Side-chain replacements in a minibinder for a cyclophilin TM1367-like protein

The target is a cyclophilin TM1367-like domain-containing protein.

Target sequence: MKIRIKFPIGSIEGELNDSDTAKAIYESLPIKARANTWGKEIYFGIPVFKDEENAEAIVNLGDIGYWPPGHALCLFFGPTPVSKGNEIRPASPVNIVGKFNVDLNLLEKVTDGMDITIEKA

Starting binder sequence: QSLAGQFANLFNMLADQFDDAIKQGDRAMAREILRYLQGIVAAAPEEIKRAKKGKLEKYERLLQ

Predicted complex (target, then binder):
């Protein structure tokens, strides 16, 4: 399921997988939110309420996650404040819901409070 | 985007979820969120531990 992640400064393409969480996210699009940063992770609240679904404590570069405690979508592009070494560690386990094309130049310019729109591509 | 600011923003997002759970009467969800809030504070810089101590104690009392 193809998606577009839009910021005022550019956009990134991604793809949601076939998990129940990913399907619920896709059906809730478009989503408007404000970015929060967590090291090399961008996260924001979404109107999707799912429990853990094969949640992972360590994730990969370019993973899209869903964080159940915060009802948040997560974009991982590097280590977080709780990572050890170069691992990518969310604050707590996340459902992996897809992947996105990592554009570091764009992602590293995202600041707290920046507008985000997620839409079907 | 200071490290302390990132911890504060993460705490505040979960605190909003805690407040919503209490408003809905969902004490089981509120307890689960409280565990995540405690974990965030335990890992946080000292300035965040001090700044969030009062709210954490308030939440603990609400669930007694």
């Amino acid at each position: 399921m193809k998606i577009r992640i839009k910021f005022p400064i550019g956009s990134i393409e991604g793809e949601l997988n076939d998990s129940d969480t990913a399907k619920a996210i896709y059906e809730s699009l478009p989503i408007k939110a404000r970015a929060n940063t967590w090291g090399k992770e961008i996260y924001f609240g979404i109107p999707v309420f799912k429990d853990e679904e094969n949640a992972e404590a360590i994730v990969n570069l370019g993973d899209i996650g869903y964080w159940p405690p915060g009802h948040a979508l997560c974009l991982f592009f590097g280590p977080t404040p709780v990572s050890k070494g170069n691992e990518i560690r969310p604050a707590s386990p996340v459902n992996i819901v897809g992947k996105f094309n990592v554009d570091l130049n764009l992602l590293e310019k995202v600041t707290d409070g920046m507008d985000i729109t997620i839409e079907k591509a | 985007q200071s490290l302390a600011g990132q911890f504060a923003n993460l705490f505040n997002m979960l605190a909003d979820q805690f407040d919503d759970a209490i408003k809905q009467g969902d004490r089981a969800m509120a307890r689960e969120i409280l565990r995540y809030l405690q974990g965030i504070v335990a890992a946080a810089p000292e300035e965040i531990k001090r700044a969030k101590k009062g709210k954490l104690e308030k939440y603990e009392r609400l669930l007694q």

All structures and outcomes here are computed rather than measured, so real binding may differ.

Problem. Explain whether the binder's Q1D variant is predicted to gain or lose affinity compared with the starting design.

Solution. Neither; predicted affinity is conserved. At the binder's N-terminus, Q1 hydrogen-bonds to target T37 and the V110 backbone. Aspartate bonds instead to the backbone of target D112, close to that residue's like charge. The start remains the working design, the best so far and the basis for the next variant.

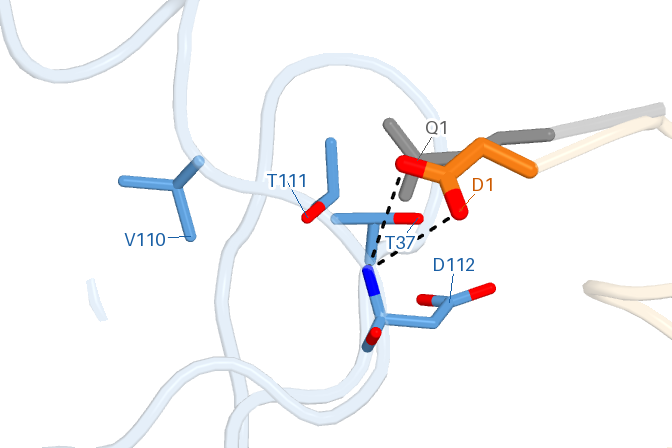
Q1D beside target T37, V110, T111 and D112, with the old side chain gray, the new one orange and target residues blue. Each close-up shows one of several predicted models, with close polar atoms joined by dashes; the text goes by what most predictions agree on, which may be fewer bonds.

Problem. Is predicted binding lower or higher after N9I?

Solution. Much lower. N9, on the binder's first helix, hydrogen-bonds to target D112, whereas isoleucine cannot be placed reliably. Its side chain has no hydrogen-bond donor, which may explain the drop.

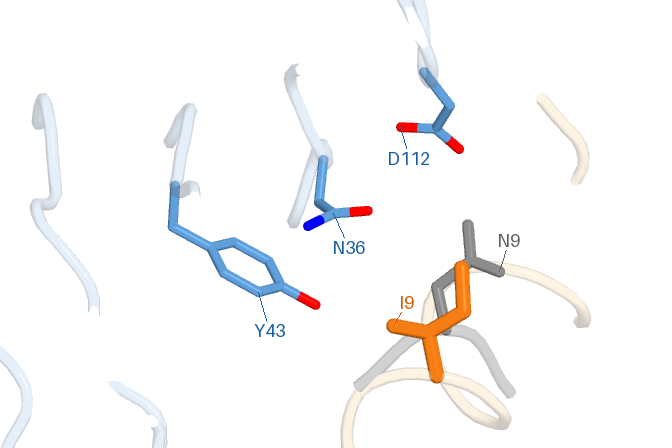
N9I with target N36, Y43 and D112.

Problem. Would L10F likely compromise the binder's hold on the target?

Solution. Yes, the modelled hold weakens greatly. L10, on the first helix, rests against target W38, Y43 and W67. Phenylalanine keeps these neighbors and reaches A91, but a backbone hydrogen bond to Y43 disappears. The ring may be too bulky for this aromatic site.

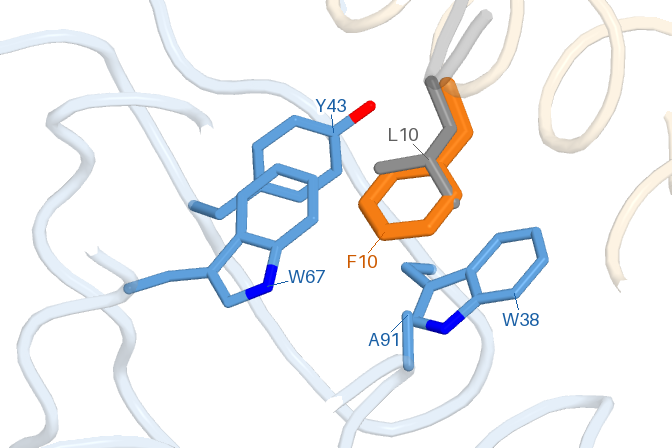
L10F among target W38, Y43, W67 and A91.

Problem. True or false: the M13F variant is predicted to bind less tightly than the working design.

Solution. False; it is predicted to bind far more tightly. M13, on the first helix, touches target Y43 and G70. Phenylalanine adds target F44, G45, W67 and A72, so its rigid ring probably fills space that methionine leaves open. The gain comes even though binder Q1 loses contacts. M13F joins the working design.

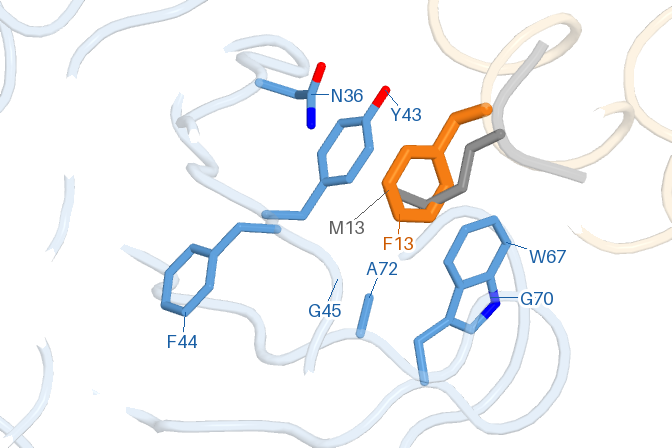
M13F with target Y43, F44, G45, W67, G70 and A72.

Problem. Assuming the E32Y variant were built, would it beat the working design at binding?

Solution. Most likely yes, according to the prediction. E32, on the binder's second helix, has no lasting target contact. Tyrosine lies against target P68 and P69 and hydrogen-bonds to E52, while binder I33 also meets P69. Aromatic rings stack well on prolines, and removing a negative charge near E52 may help. E32Y is carried forward.

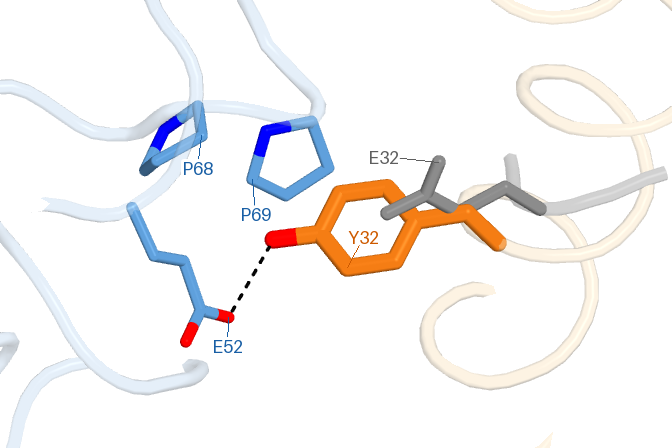
E32Y with target E52, P68 and P69.

Problem. Does the Q17N variant outperform the working design at binding?

Solution. No, they are predicted to perform alike. Q17, on the first helix, touches target G70 and hydrogen-bonds to H71. The shorter asparagine bonds instead to the target backbone at P69 and G70, apparently an even trade. Q17 stays.

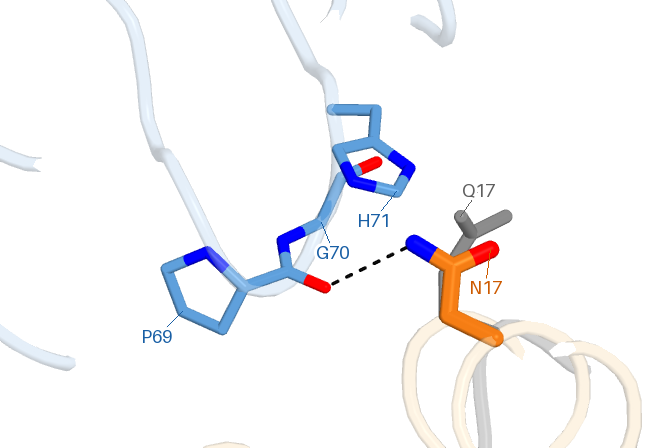
Q17N with target P69, G70 and H71.

Problem. Explain whether the Y36V variant gains or loses affinity compared with the working design.

Solution. It gains predicted affinity. On the second helix, both tyrosine and valine touch target P69 and S92, so the contacts do not explain the gain. A compact side chain may simply fit more comfortably. Y36V enters the working design.

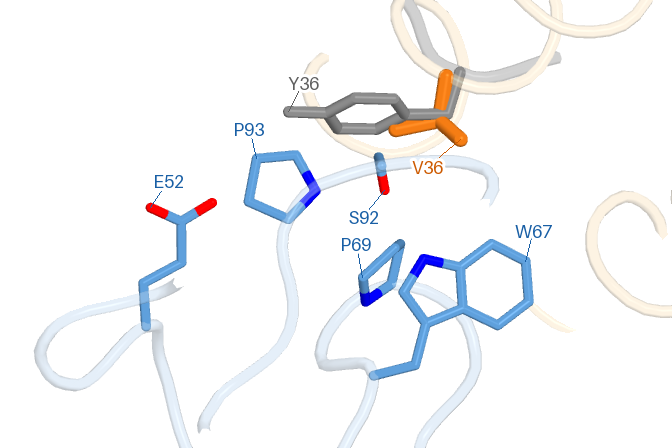
Y36V with target E52, W67, P69, S92 and P93.

Problem. Is binding lower or higher after F7W?

Solution. Neither; computed binding is essentially the same. F7, on the first helix, nestles against target W38, P81 and V82, and so does tryptophan. This nonpolar patch seems to accept either ring, and F7 is kept.

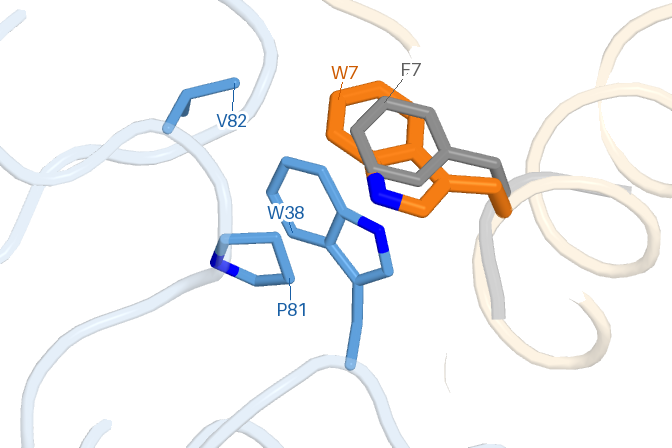
F7W with target W38, P81 and V82.

Problem. Would L10I likely compromise the binder's hold?

Solution. Unlikely; the hold is expected to stay about the same. Isoleucine retains leucine's contacts with target W38, Y43 and W67, and binder I40 now reaches target A91. Set beside L10F, this suggests that the site suits a medium-sized aliphatic residue. L10 remains.

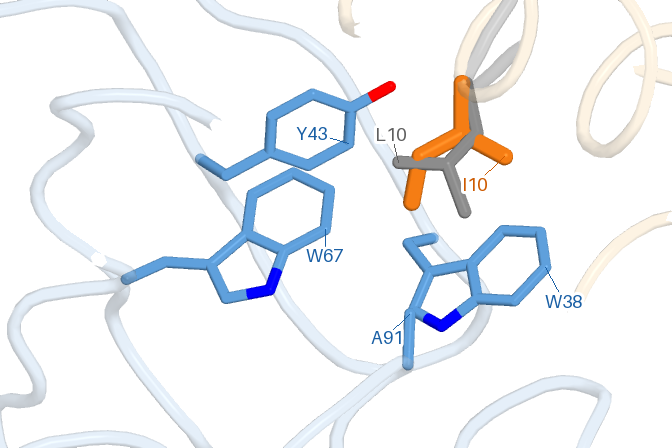
L10I among target W38, Y43, W67 and A91.

Problem. True or false: the Y32F variant binds less tightly than the working design.

Solution. False; predicted binding is roughly equal. Without the hydroxyl, the ring parts from target E52 but still covers P68 and P69. The hydrogen bond therefore seems to account for little of the benefit of E32Y. Y32 is retained.

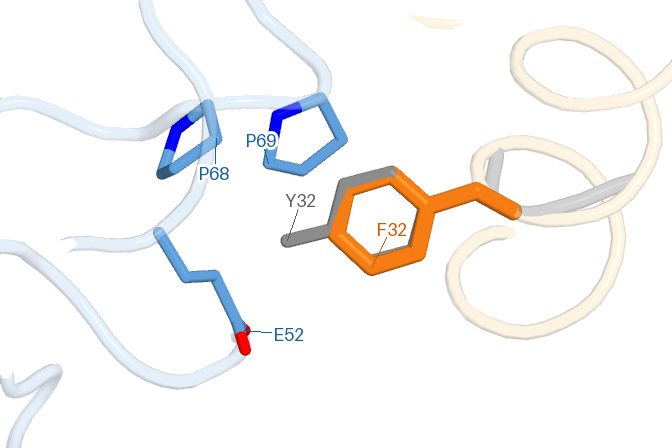
Y32F with target E52, P68 and P69.

Problem. If the L10E variant were built, would it beat the working design?

Solution. Probably not; it is predicted to fall far short. Like leucine, glutamate touches target W38 and W67, but it trades packing against Y43 for a hydrogen bond. That bond probably cannot repay the cost of burying a charge among aromatic rings.

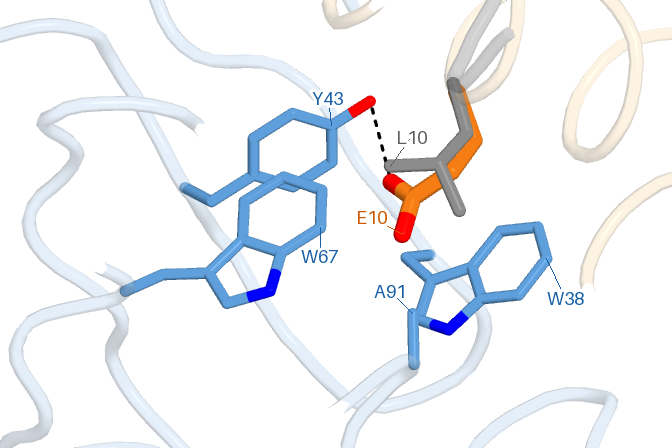
L10E among target W38, Y43, W67 and A91.

Problem. Does the L3D variant outperform the working design at binding?

Solution. No, their modelled performance is alike. L3, early in the first helix, leans on target P81, which aspartate only grazes. This contact appears dispensable, but with nothing gained, L3 stays.

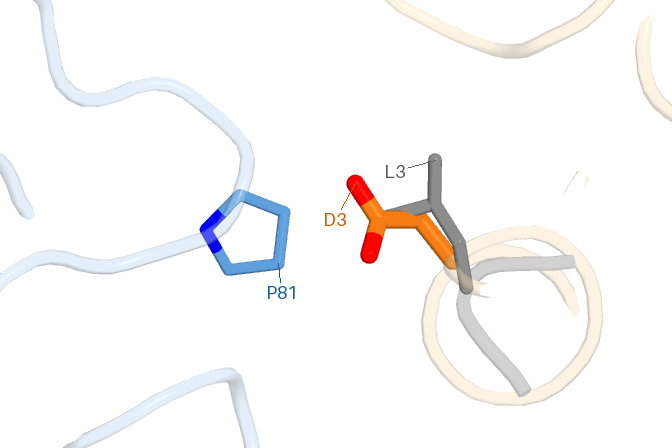
L3D beside target P81.

Problem. Explain whether the Q6K variant gains or loses affinity relative to the working design.

Solution. Neither; computed affinity is conserved. Q6, on the first helix, touches target W38 and hydrogen-bonds to the G39 backbone. Lysine keeps W38 and exchanges that bond for one to target T37, plus a salt bridge with D112. Competition from water may limit what these polar contacts add. Q6 remains.

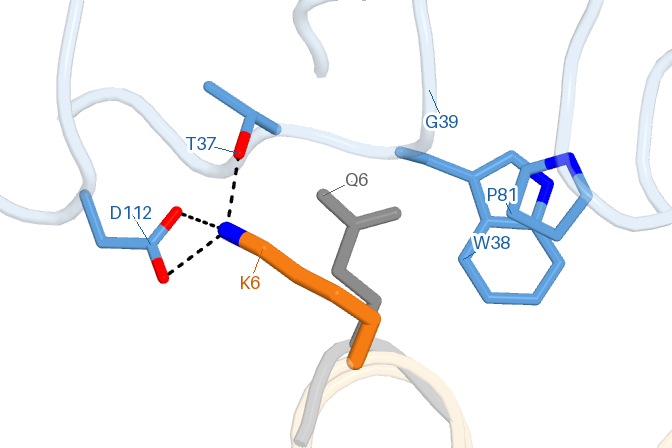
Q6K with target T37, W38, G39, P81 and D112.

Problem. Is binding lower or higher after Q17M?

Solution. Neither; it is predicted to be essentially unchanged. Methionine gives up glutamine's hydrogen bond to target H71 and lies against G70 and H71, which suggests that the bond is optional. The working design keeps Q17.

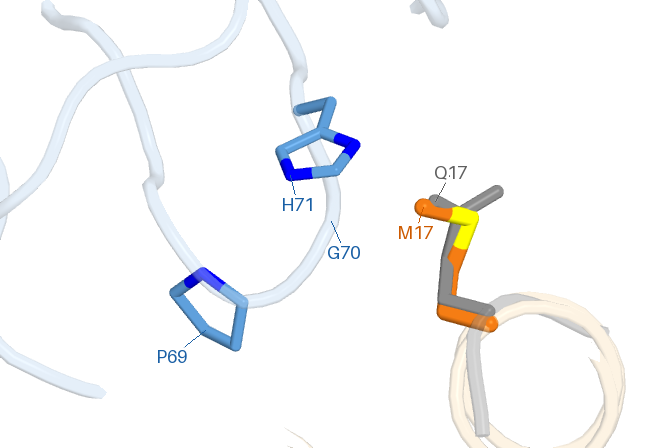
Q17M with target P69, G70 and H71.

Problem. Would Q17N likely compromise the hold now that the binder carries V36?

Solution. Unlikely; the predicted hold again stays level. Asparagine once more swaps the hydrogen bond to target H71 for bonds to the P69 and G70 backbone, and it is not adopted.

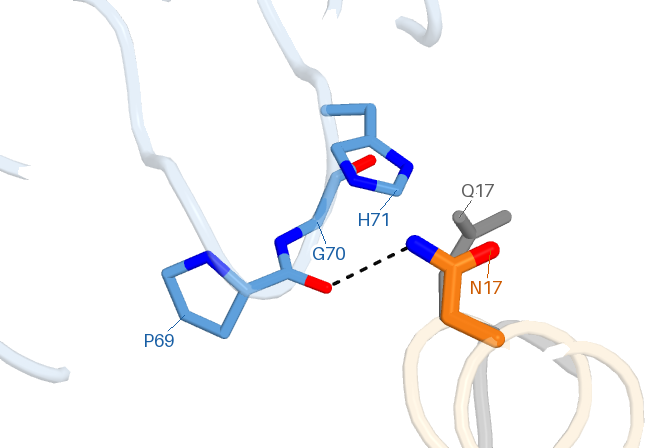
Q17N beside target P69, G70 and H71.

Problem. True or false: the Q6F variant binds less tightly than the working design.

Solution. False; modelled binding is about equal. Phenylalanine loses the hydrogen bond to target G39 but spreads over T37, W38, G39 and P81. Amide, charged and aromatic side chains thus fare alike here, and Q6 stays.

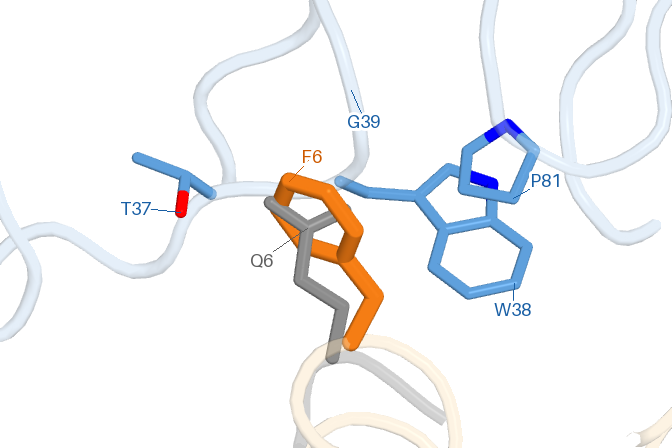
Q6F with target T37, W38, G39 and P81.

Problem. Assuming the I33F variant were built, would it beat the working design?

Solution. Probably not; it is expected to bind far more weakly. On the second helix, both side chains touch target P69. With phenylalanine, however, binder Y32 separates from target E52, and binder Q17 from target G70. The larger ring may disturb how the helices sit around P69.

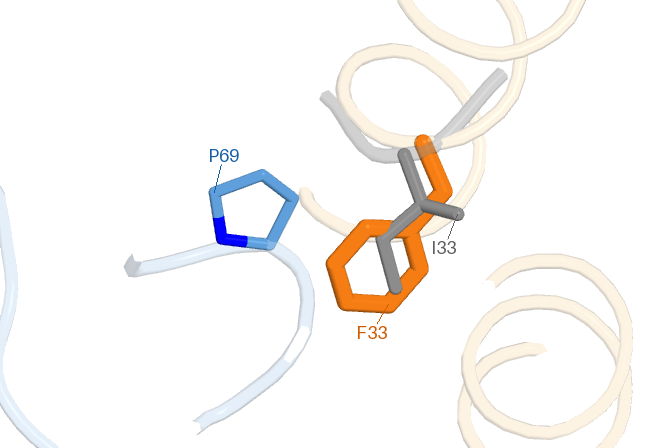
I33F beside target P69.

Problem. Does the F7D variant outperform the working design at binding?

Solution. No, it is predicted to underperform by a wide margin. Phenylalanine covers target W38, P81 and V82, whereas aspartate finds no stable partner. Binder L3 and Y32 lose contacts too, suggesting that the ring helps seat both helices. F7 is kept.

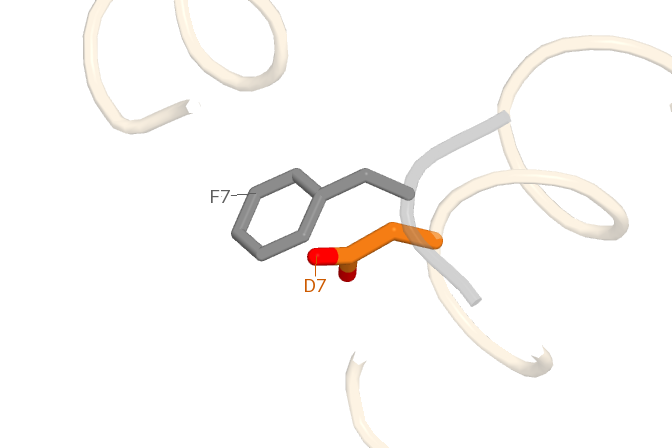
F7D, with the previous binder overlaid on the new pose and no target residue near enough to draw.

The best design overall is M13F+E32Y+Y36V, which has a confidently modelled interface and is predicted to bind far better than the start.

Final binder sequence: QSLAGQFANLFNFLADQFDDAIKQGDRAMARYILRVLQGIVAAAPEEIKRAKKGKLEKYERLLQ

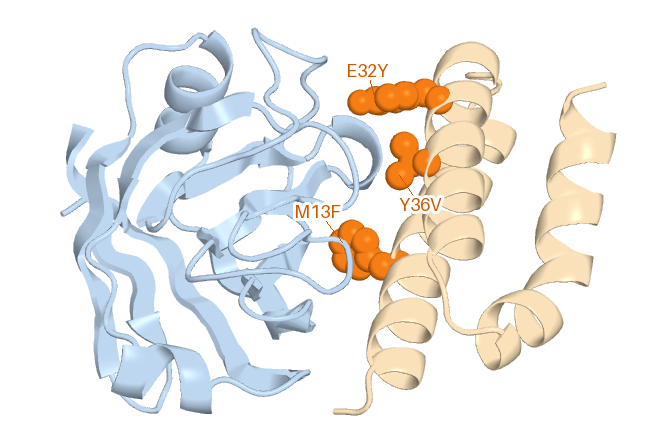
The final complex, with the target pale blue, the binder pale orange and side chains that differ from the start as orange spheres.

The predictions favor a first helix that presents a nonpolar face to target W38, Y43 and W67: an aromatic ring at binder position 7, leucine or isoleucine at 10, and phenylalanine at 13. They also favor keeping binder N9 as a hydrogen-bond partner for target D112. On the second helix, around target P68 and P69, they prefer tyrosine or phenylalanine at 32, isoleucine at 33 and a compact valine at 36. Binder positions 1, 3, 6 and 17 tolerate the replacements tried without improving. The changes to avoid, as modelled, are a negative charge at 7 or 10, a bulky ring at 10 or 33, and isoleucine in place of the polar N9.